Designing a minibinder for a lipoprotein

The starting design is a 91-residue minibinder that lies against its target, a lipoprotein or one domain of it, using a strand and a helix. All structures and binding effects described here are inferred by computation, not observed in experiments.

Target sequence: MKHRYAMLLVLLLMTGCATSPQAPEPRELAMAAPPEQTLREVVGLLMEEGYVIRRADADQGRVEAVLARWPGYRVEVMVTPEGQGSRTSLTATRSGRPLPPHTLDPLLAELQRRVGLAPR

Starting binder sequence: MRRRRLARDVDIELMRRDGRTVIRLEFEDDRGGREVVEEEAAPRSSSEAAEIAIRFLRRAIREVDDPEAKRRLRSFLRFLYLAFPEARRRQ

This is the structural model for those sequences.
């Protein structure tokens, strides 16, 4: 039936013959603000939401944070230059496993509100 | 802390806890041993919290002699200066 060959096709197309069923899907946003300002807003927002900032590296554009209460999300944000602004990539896990898709979309929407008009 | 062991890694934690801002440094030596240094305060604003963290990091940079640990502390310090420029003017 279609599920049998569809599953095989997906595995073959994923390259690397991965046995992993699904990798965490990064959430990406284009931001109008330059990388330094975007990093500032990322760290501030995460702290307001109860996260512990474990790493903040302006040279690498990297922020790593863990929610200090249940369910204990671990978030990694990468901010890189893109044109006059920046690109923000967010990956999130809980207990080493990917979150359901879009679980942190409210966080990303608030970040975009703070830093930017990037879609223009 | 002039005689602090060589650190192979340093983790920085910046958080809010019970209305207090906490900055915490976690040094790891090459044998997996860990040493924690922590300072907290109840600042009225994010800029004031950043000022406290900057002073703490400056002290830690002076007291750590591992170059890699110093680079990580300096990178976080530069991030704080970029993210909270008003704290830079007061330092």
């Amino acid at each position: 039936m279609k599920h049998r060959y569809a599953m095989l096709l997906v595995l073959l197309l994923m390259t690397g013959c991965a046995t992993s069923p699904q990798a965490p899907e990064p959430r990406e946003l284009a931001m109008a603000a330059p990388p330094e300002q975007t990093l500032r807003e990322v760290v501030g927002l995460l702290m307001e939401e109860g996260y512990v900032i474990r790493r903040a590296d302006a040279d690498q554009g990297r922020v790593e944070a863990v929610l200090a209460r249940w369910p204990g999300y671990r978030v990694e944000v990468m901010v890189t230059p893109e044109g006059q602004g920046s690109r923000t990539s967010l990956t999130a896990t809980r207990s080493g496993r990917p979150l359901p898709p879009h679980t942190l979309d409210p966080l990303l929407a608030e970040l975009q509100r703070r830093v930017g008009l990037a879609p223009r | 802390m002039r005689r602090r062991r060589l650190a192979r890694d340093v983790d920085i934690e910046l958080m809010r806890r019970d209305g207090r801002t906490v900055i915490r440094l976690e040094f790891e030596d090459d044998r997996g041993g860990r040493e924690v240094v922590e300072e907290e305060a109840a600042p009225r604003s994010s800029s004031e919290a950043a000022e406290i963290a900057i002073r703490f990091l400056r002290r830690a940079i002076r007291e750590v002699d591992d170059p890699e640990a110093k680079r990580r502390l300096r990178s976080f310090l530069r991030f704080l200066y970029l993210a909270f420029p008003e704290a830079r003017r007061r330092q």

On the binder's first strand, L14 hydrogen-bonds backbone to backbone with target I53 and rests against M47. Binder E13 and M15 touch target V52, while D11 and E13 form salt bridges with target R55 and R54, respectively. From the binder's third helix, F79 lies on target L39, V43, A56 and A58. Nearby, binder F76 meets target A56, L82 meets E36, A83 meets R40, and R78 pairs with D59.

Each round mutates the template, meaning the best design so far, and is judged against it. All mutations are in the binder.

1. L14S alters the strand leucine that touches target M47 and shares a backbone hydrogen bond with I53. What happens to predicted affinity? It falls sharply, and the template stays. The variant has no reliable placement on the target. Serine can still make backbone hydrogen bonds, so the likelier problem is losing leucine's nonpolar bulk beside M47.

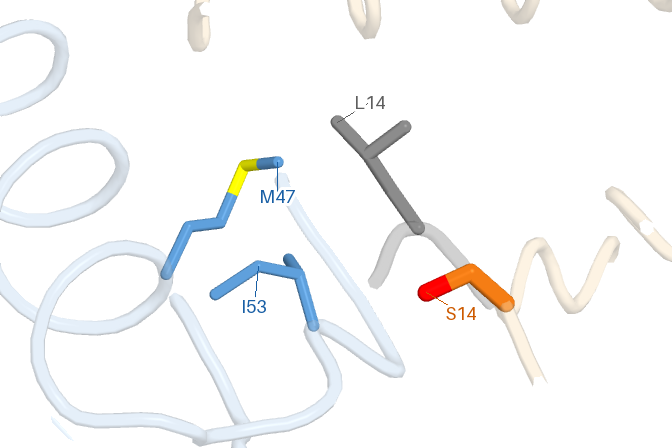
L14S is overlaid on the template's pose near target M47 and I53, with the old side chain gray, the new one orange and target residues blue. Only one of the repeated predictions is pictured each time, with dashes for its possible hydrogen bonds; some don't hold up in repeat predictions, and the text doesn't count them.

2. Judge A83D, which replaces the helix alanine lying against target R40: does predicted binding drop? Yes, steeply, and the mutation is discarded. No convincing complex emerges. Although aspartate might seem a natural partner for arginine, a charged group may be costly to bury in such close quarters.

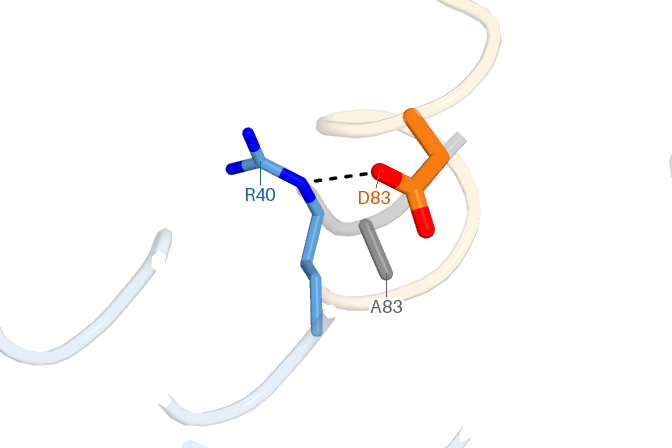
A83D is shown beside target R40.

3. In M15L+R72W, the strand methionine touches target V52, while the helix arginine has no consistent target contact. Does the pair tighten or loosen the modelled complex? It loosens it greatly, so the template is kept. The binder's position becomes uncertain, and the contacts do not reveal which mutation is responsible.

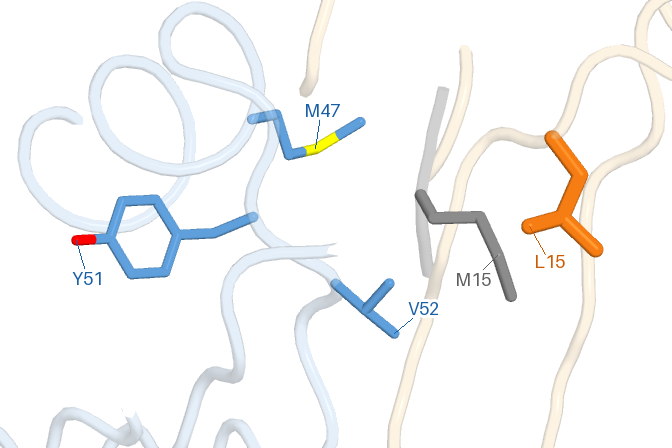
M15L is overlaid on the template's pose near target M47, Y51 and V52.

4. S75T+F79L changes a helix serine that grazes target A56 and D57, along with the phenylalanine covering L39, V43, A56 and A58. Is this a predicted help, a hindrance or neither? A hindrance, and it is set aside. The pose is no longer dependable. Leucine may fill the nonpolar patch less fully than a ring does, though threonine, which suits helices poorly, could also contribute.

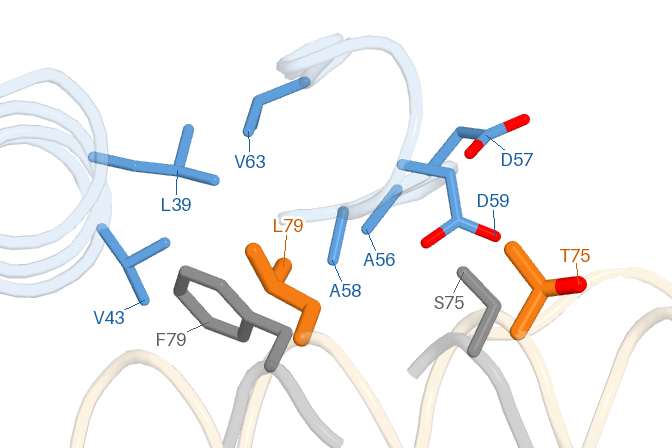
F79L and S75T are shown with target residues including L39, V43, A56 and D57.

5. F76V replaces the helix phenylalanine that rests on target A56. What does it do to computed affinity? It reduces it greatly, and F76 is retained. No trustworthy binding arrangement is found. Valine is also nonpolar, but it is shorter and branches close to the backbone, so it probably cannot fill the ring's place.

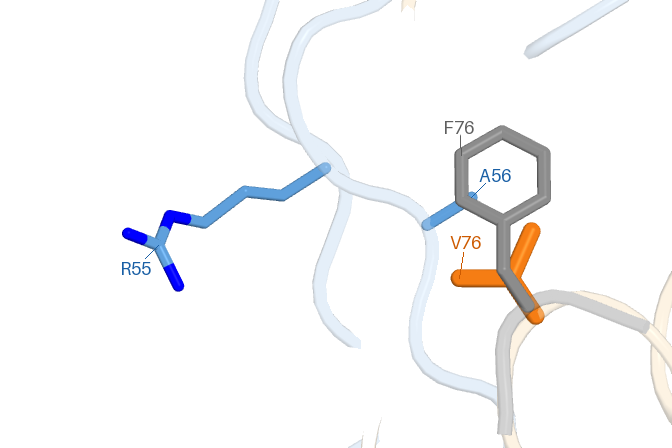
F76V is overlaid on the template's pose near target R55 and A56.

6. S75N+F76Y alters the serine skimming target A56 and D57 and the phenylalanine against A56. Would the predictions prefer this variant to the template? No, the template is expected to bind better and remains in place. The variant's pose is doubtful. Tyrosine keeps the ring but adds a hydroxyl that may fit poorly here, although its effect cannot be separated from the asparagine's.

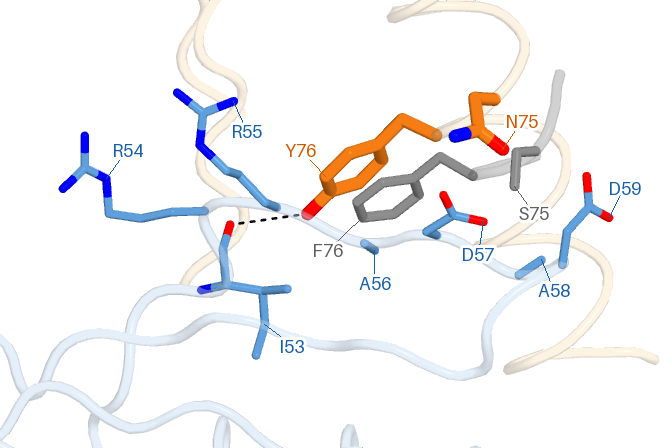
F76Y and S75N are shown along target residues I53 through D59.

7. L14I+F79Y changes the strand leucine beside target M47 and I53 and the helix ring over L39, V43, A56 and A58. How does predicted affinity respond? It falls, and neither mutation is kept. The complex cannot be placed with confidence. Both substitutions are conservative, but either altered branching or a hydroxyl on a nonpolar surface could spoil a close fit.

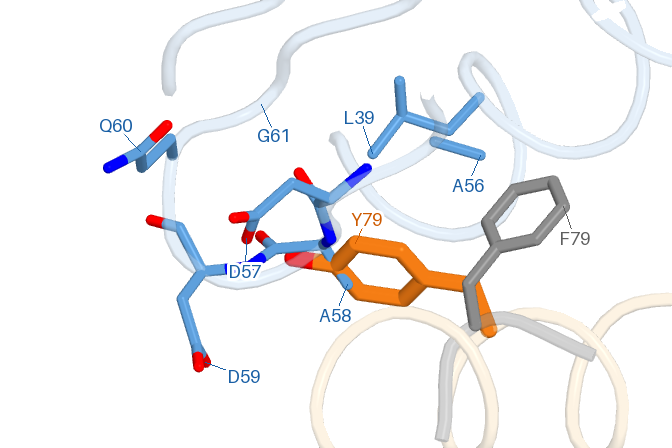
F79Y is overlaid on the template's pose near target L39 and A56 through G61.

8. Consider E13S+F76H, where the glutamate touches target V52 and forms a salt bridge with R54, and the phenylalanine touches A56. Does computed binding drop? Yes, by a wide margin, so the template stands. The variant finds no settled pose. Serine gives up charge and reach, while histidine is a smaller, more polar ring; either or both could be responsible.

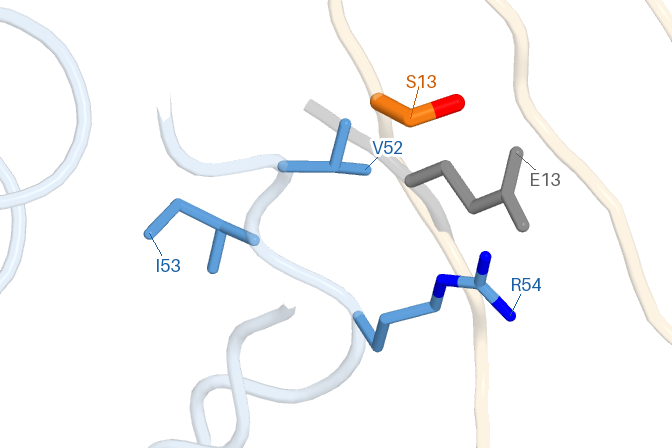
E13S is overlaid on the template's pose near target V52, I53 and R54.

9. I12W+F79Y replaces a strand isoleucine that only brushes target I53 and R54, plus the phenylalanine on L39, V43, A56 and A58. Is the modelled complex tighter or looser? Much looser, and the pair is rejected. Its geometry is unreliable. The loss exceeds that of round 7, which also carried F79Y, hinting that bulky tryptophan adds trouble of its own.

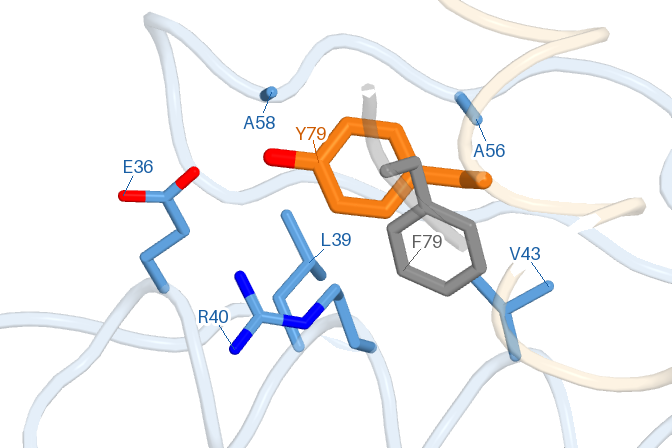
F79Y is shown with target residues including L39, V43, A56 and A58.

10. What is the predicted verdict on E13R+F79L, which changes the glutamate paired with target R54 and the ring on the L39 and V43 patch: help, hindrance or neither? A hindrance, leaving the template as it is. No credible pose results. Arginine could repel target R54, but F79L also appeared in round 4's setback, so the charge reversal cannot be singled out.

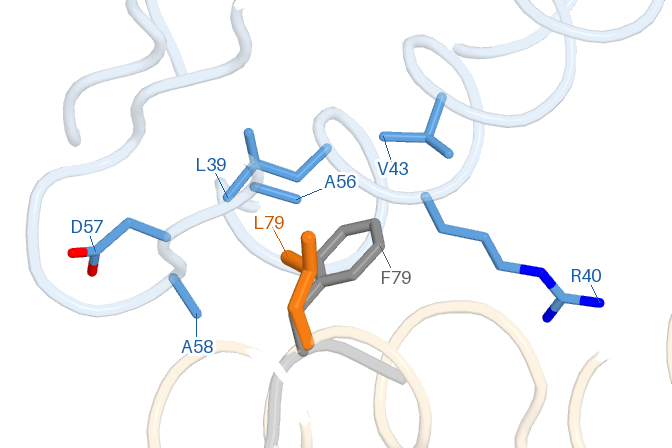
F79L is overlaid on the template's pose near target residues including L39, V43 and A56.

11. M15K+E26I replaces the methionine on target V52 and a second-strand glutamate with no lasting target contact. What does this do to predicted affinity? It raises it, and the variant becomes the template. K15 still touches V52, presumably through its hydrocarbon stem, and I26 makes no steady contact. The contacts do not explain the gain. Isoleucine suits strands and might steady the binder's sheet, but neither mutation is tested alone.

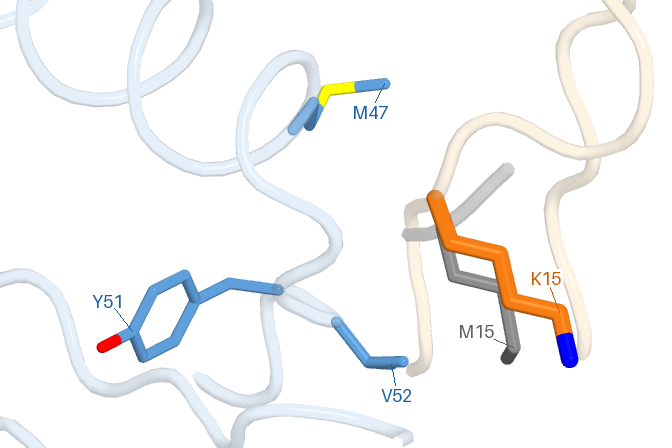
M15K is shown near target M47, Y51 and V52.

12. In the new template, binder R16 on the first strand lies against target M47, and F76 touches I53 and A56. Would R16M+F76V be preferred for engaging the target? No, the template is predicted to bind far better and is kept. The variant lacks a dependable pose. F76V alone was very damaging in round 5, so it could account for this result, which says little about R16M.

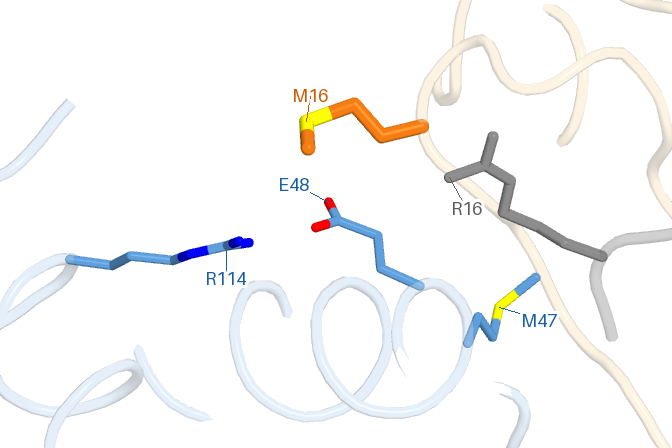
R16M is overlaid on the template's pose near target M47, E48 and R114.

13. L14Q changes the leucine that now nestles against both target M47 and I53, keeping its backbone bond to the latter. Where does expected affinity go? It falls a long way, so L14 stays. The binder's placement is again uncertain. Glutamine is much larger than serine yet also fares badly, suggesting that this position needs nonpolar character as well as size.

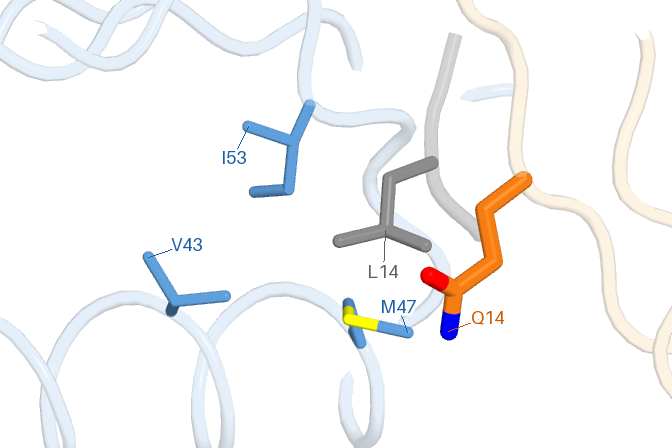
L14Q is overlaid on the template's pose near target V43, M47 and I53.

14. Judge L82Y, at the helix leucine touching target E36 and A58: does predicted binding drop? No, it climbs substantially, and this variant becomes the template. Y82 keeps both contacts and also reaches target L39, while binder F79 gains contact with D57. The larger ring probably covers more of the nonpolar patch, and the polar surroundings near E36 may accommodate its hydroxyl.

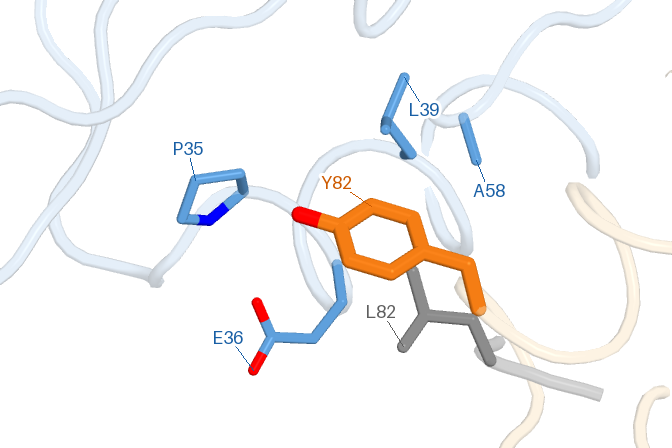
L82Y is shown with target P35, E36, L39 and A58.

15. A83V enlarges the alanine that sits against target R40 and here also makes a backbone hydrogen bond to it. Does this tighten or loosen the modelled complex? Neither; it is about the same, and the template keeps alanine. V83 preserves the R40 interactions and also touches target L39, without evident benefit. Set beside A83D, this suggests that a little extra bulk is tolerated where a negative charge is not.

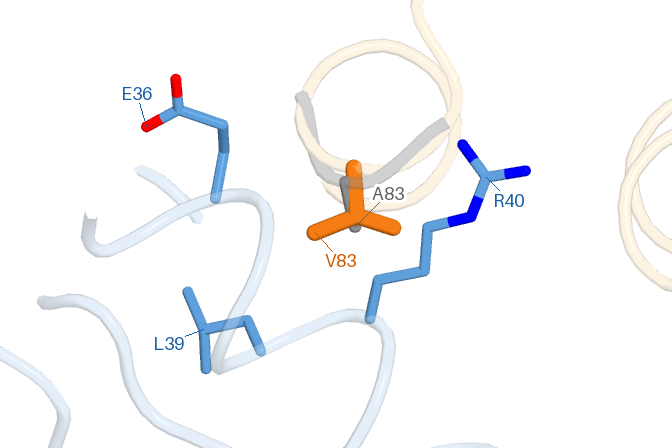
A83V is shown with target E36, L39 and R40.

16. K15F+A69V replaces the strand lysine on target V52 and a third-helix alanine with no regular target contact. Do the predictions make it a help, a hindrance or neither? A help, and both mutations enter the template. F15 rests on V52, V69 has no steady target contact, and binder R16 gains contact with target E48. A ring may cover V52 well, but V69 could act through the binder's fold, so the credit remains unassigned.

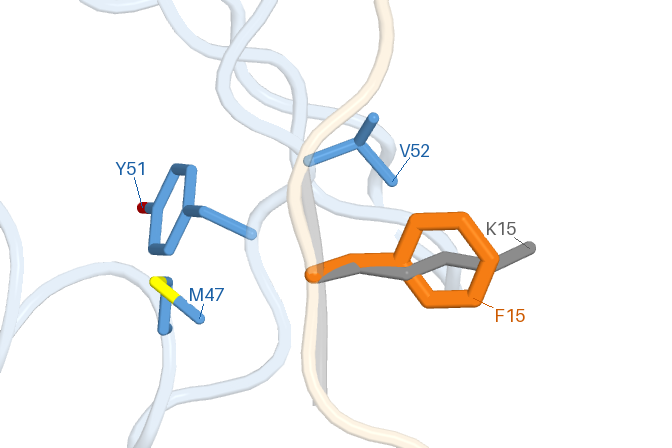
K15F is shown near target M47, Y51 and V52.

17. E13Q+A83V changes the glutamate that touches target V52 and pairs with R54, together with the alanine against R40. What does it do to computed affinity? It leaves it roughly where it was, so the template is retained. Q13 keeps the V52 contact but loses the salt bridge, while binder D11 forms one with R54, perhaps compensating. V83 touches target L39 and R40 and makes a backbone hydrogen bond to R40.

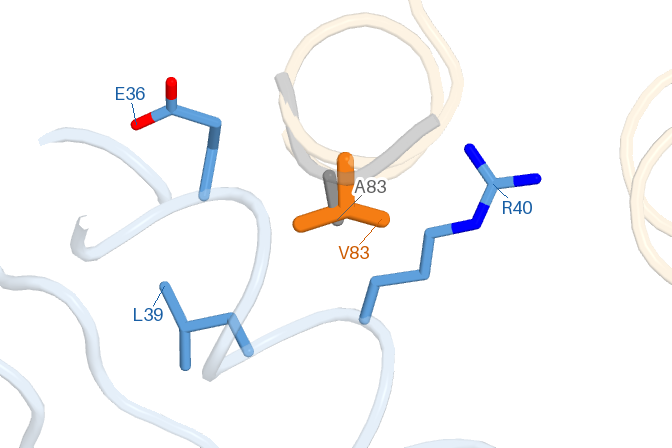
A83V, from the E13Q+A83V variant, is shown with target E36, L39 and R40.

The best design overall comes from round 16 and differs from the start by M15F+E26I+A69V+L82Y. Its interface is modelled with confidence, and its predicted binding is far better than the starting design's.

Final binder sequence: MRRRRLARDVDIELFRRDGRTVIRLIFEDDRGGREVVEEEAAPRSSSEAAEIAIRFLRRAIREVDDPEVKRRLRSFLRFLYYAFPEARRRQ

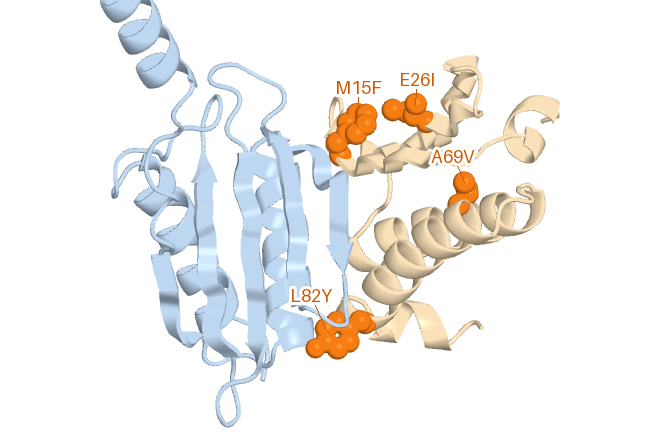
The final complex shows the target in pale blue and the binder in pale orange, with side chains that differ from the start as orange spheres.

For this target, the predictions favor a binder strand paired with target I53, beside a helix that lays aromatic rings over the nonpolar surface around L39, V43 and A56. On the strand, they favor leucine at binder position 14, against target M47 and I53. Position 15, over target V52, is more permissive, with methionine, lysine and phenylalanine all appearing in well-placed designs. On the helix, they favor phenylalanine at 76 and 79, tyrosine at 82, which is the clearest single gain, and a small nonpolar residue at 83.

Charge pairs border this core: binder E13 with target R54, R78 with D59, and E86 with R40, which binder F84 also touches. Only the first is probed, and it appears dispensable when glutamine holds the V52 contact and binder D11 takes over the salt bridge.

The predictions argue against polar residues at 14, valine at 76 and aspartate at 83. Tyrosine or histidine at 76 and leucine or tyrosine at 79 also look risky, though these were tried only alongside other mutations.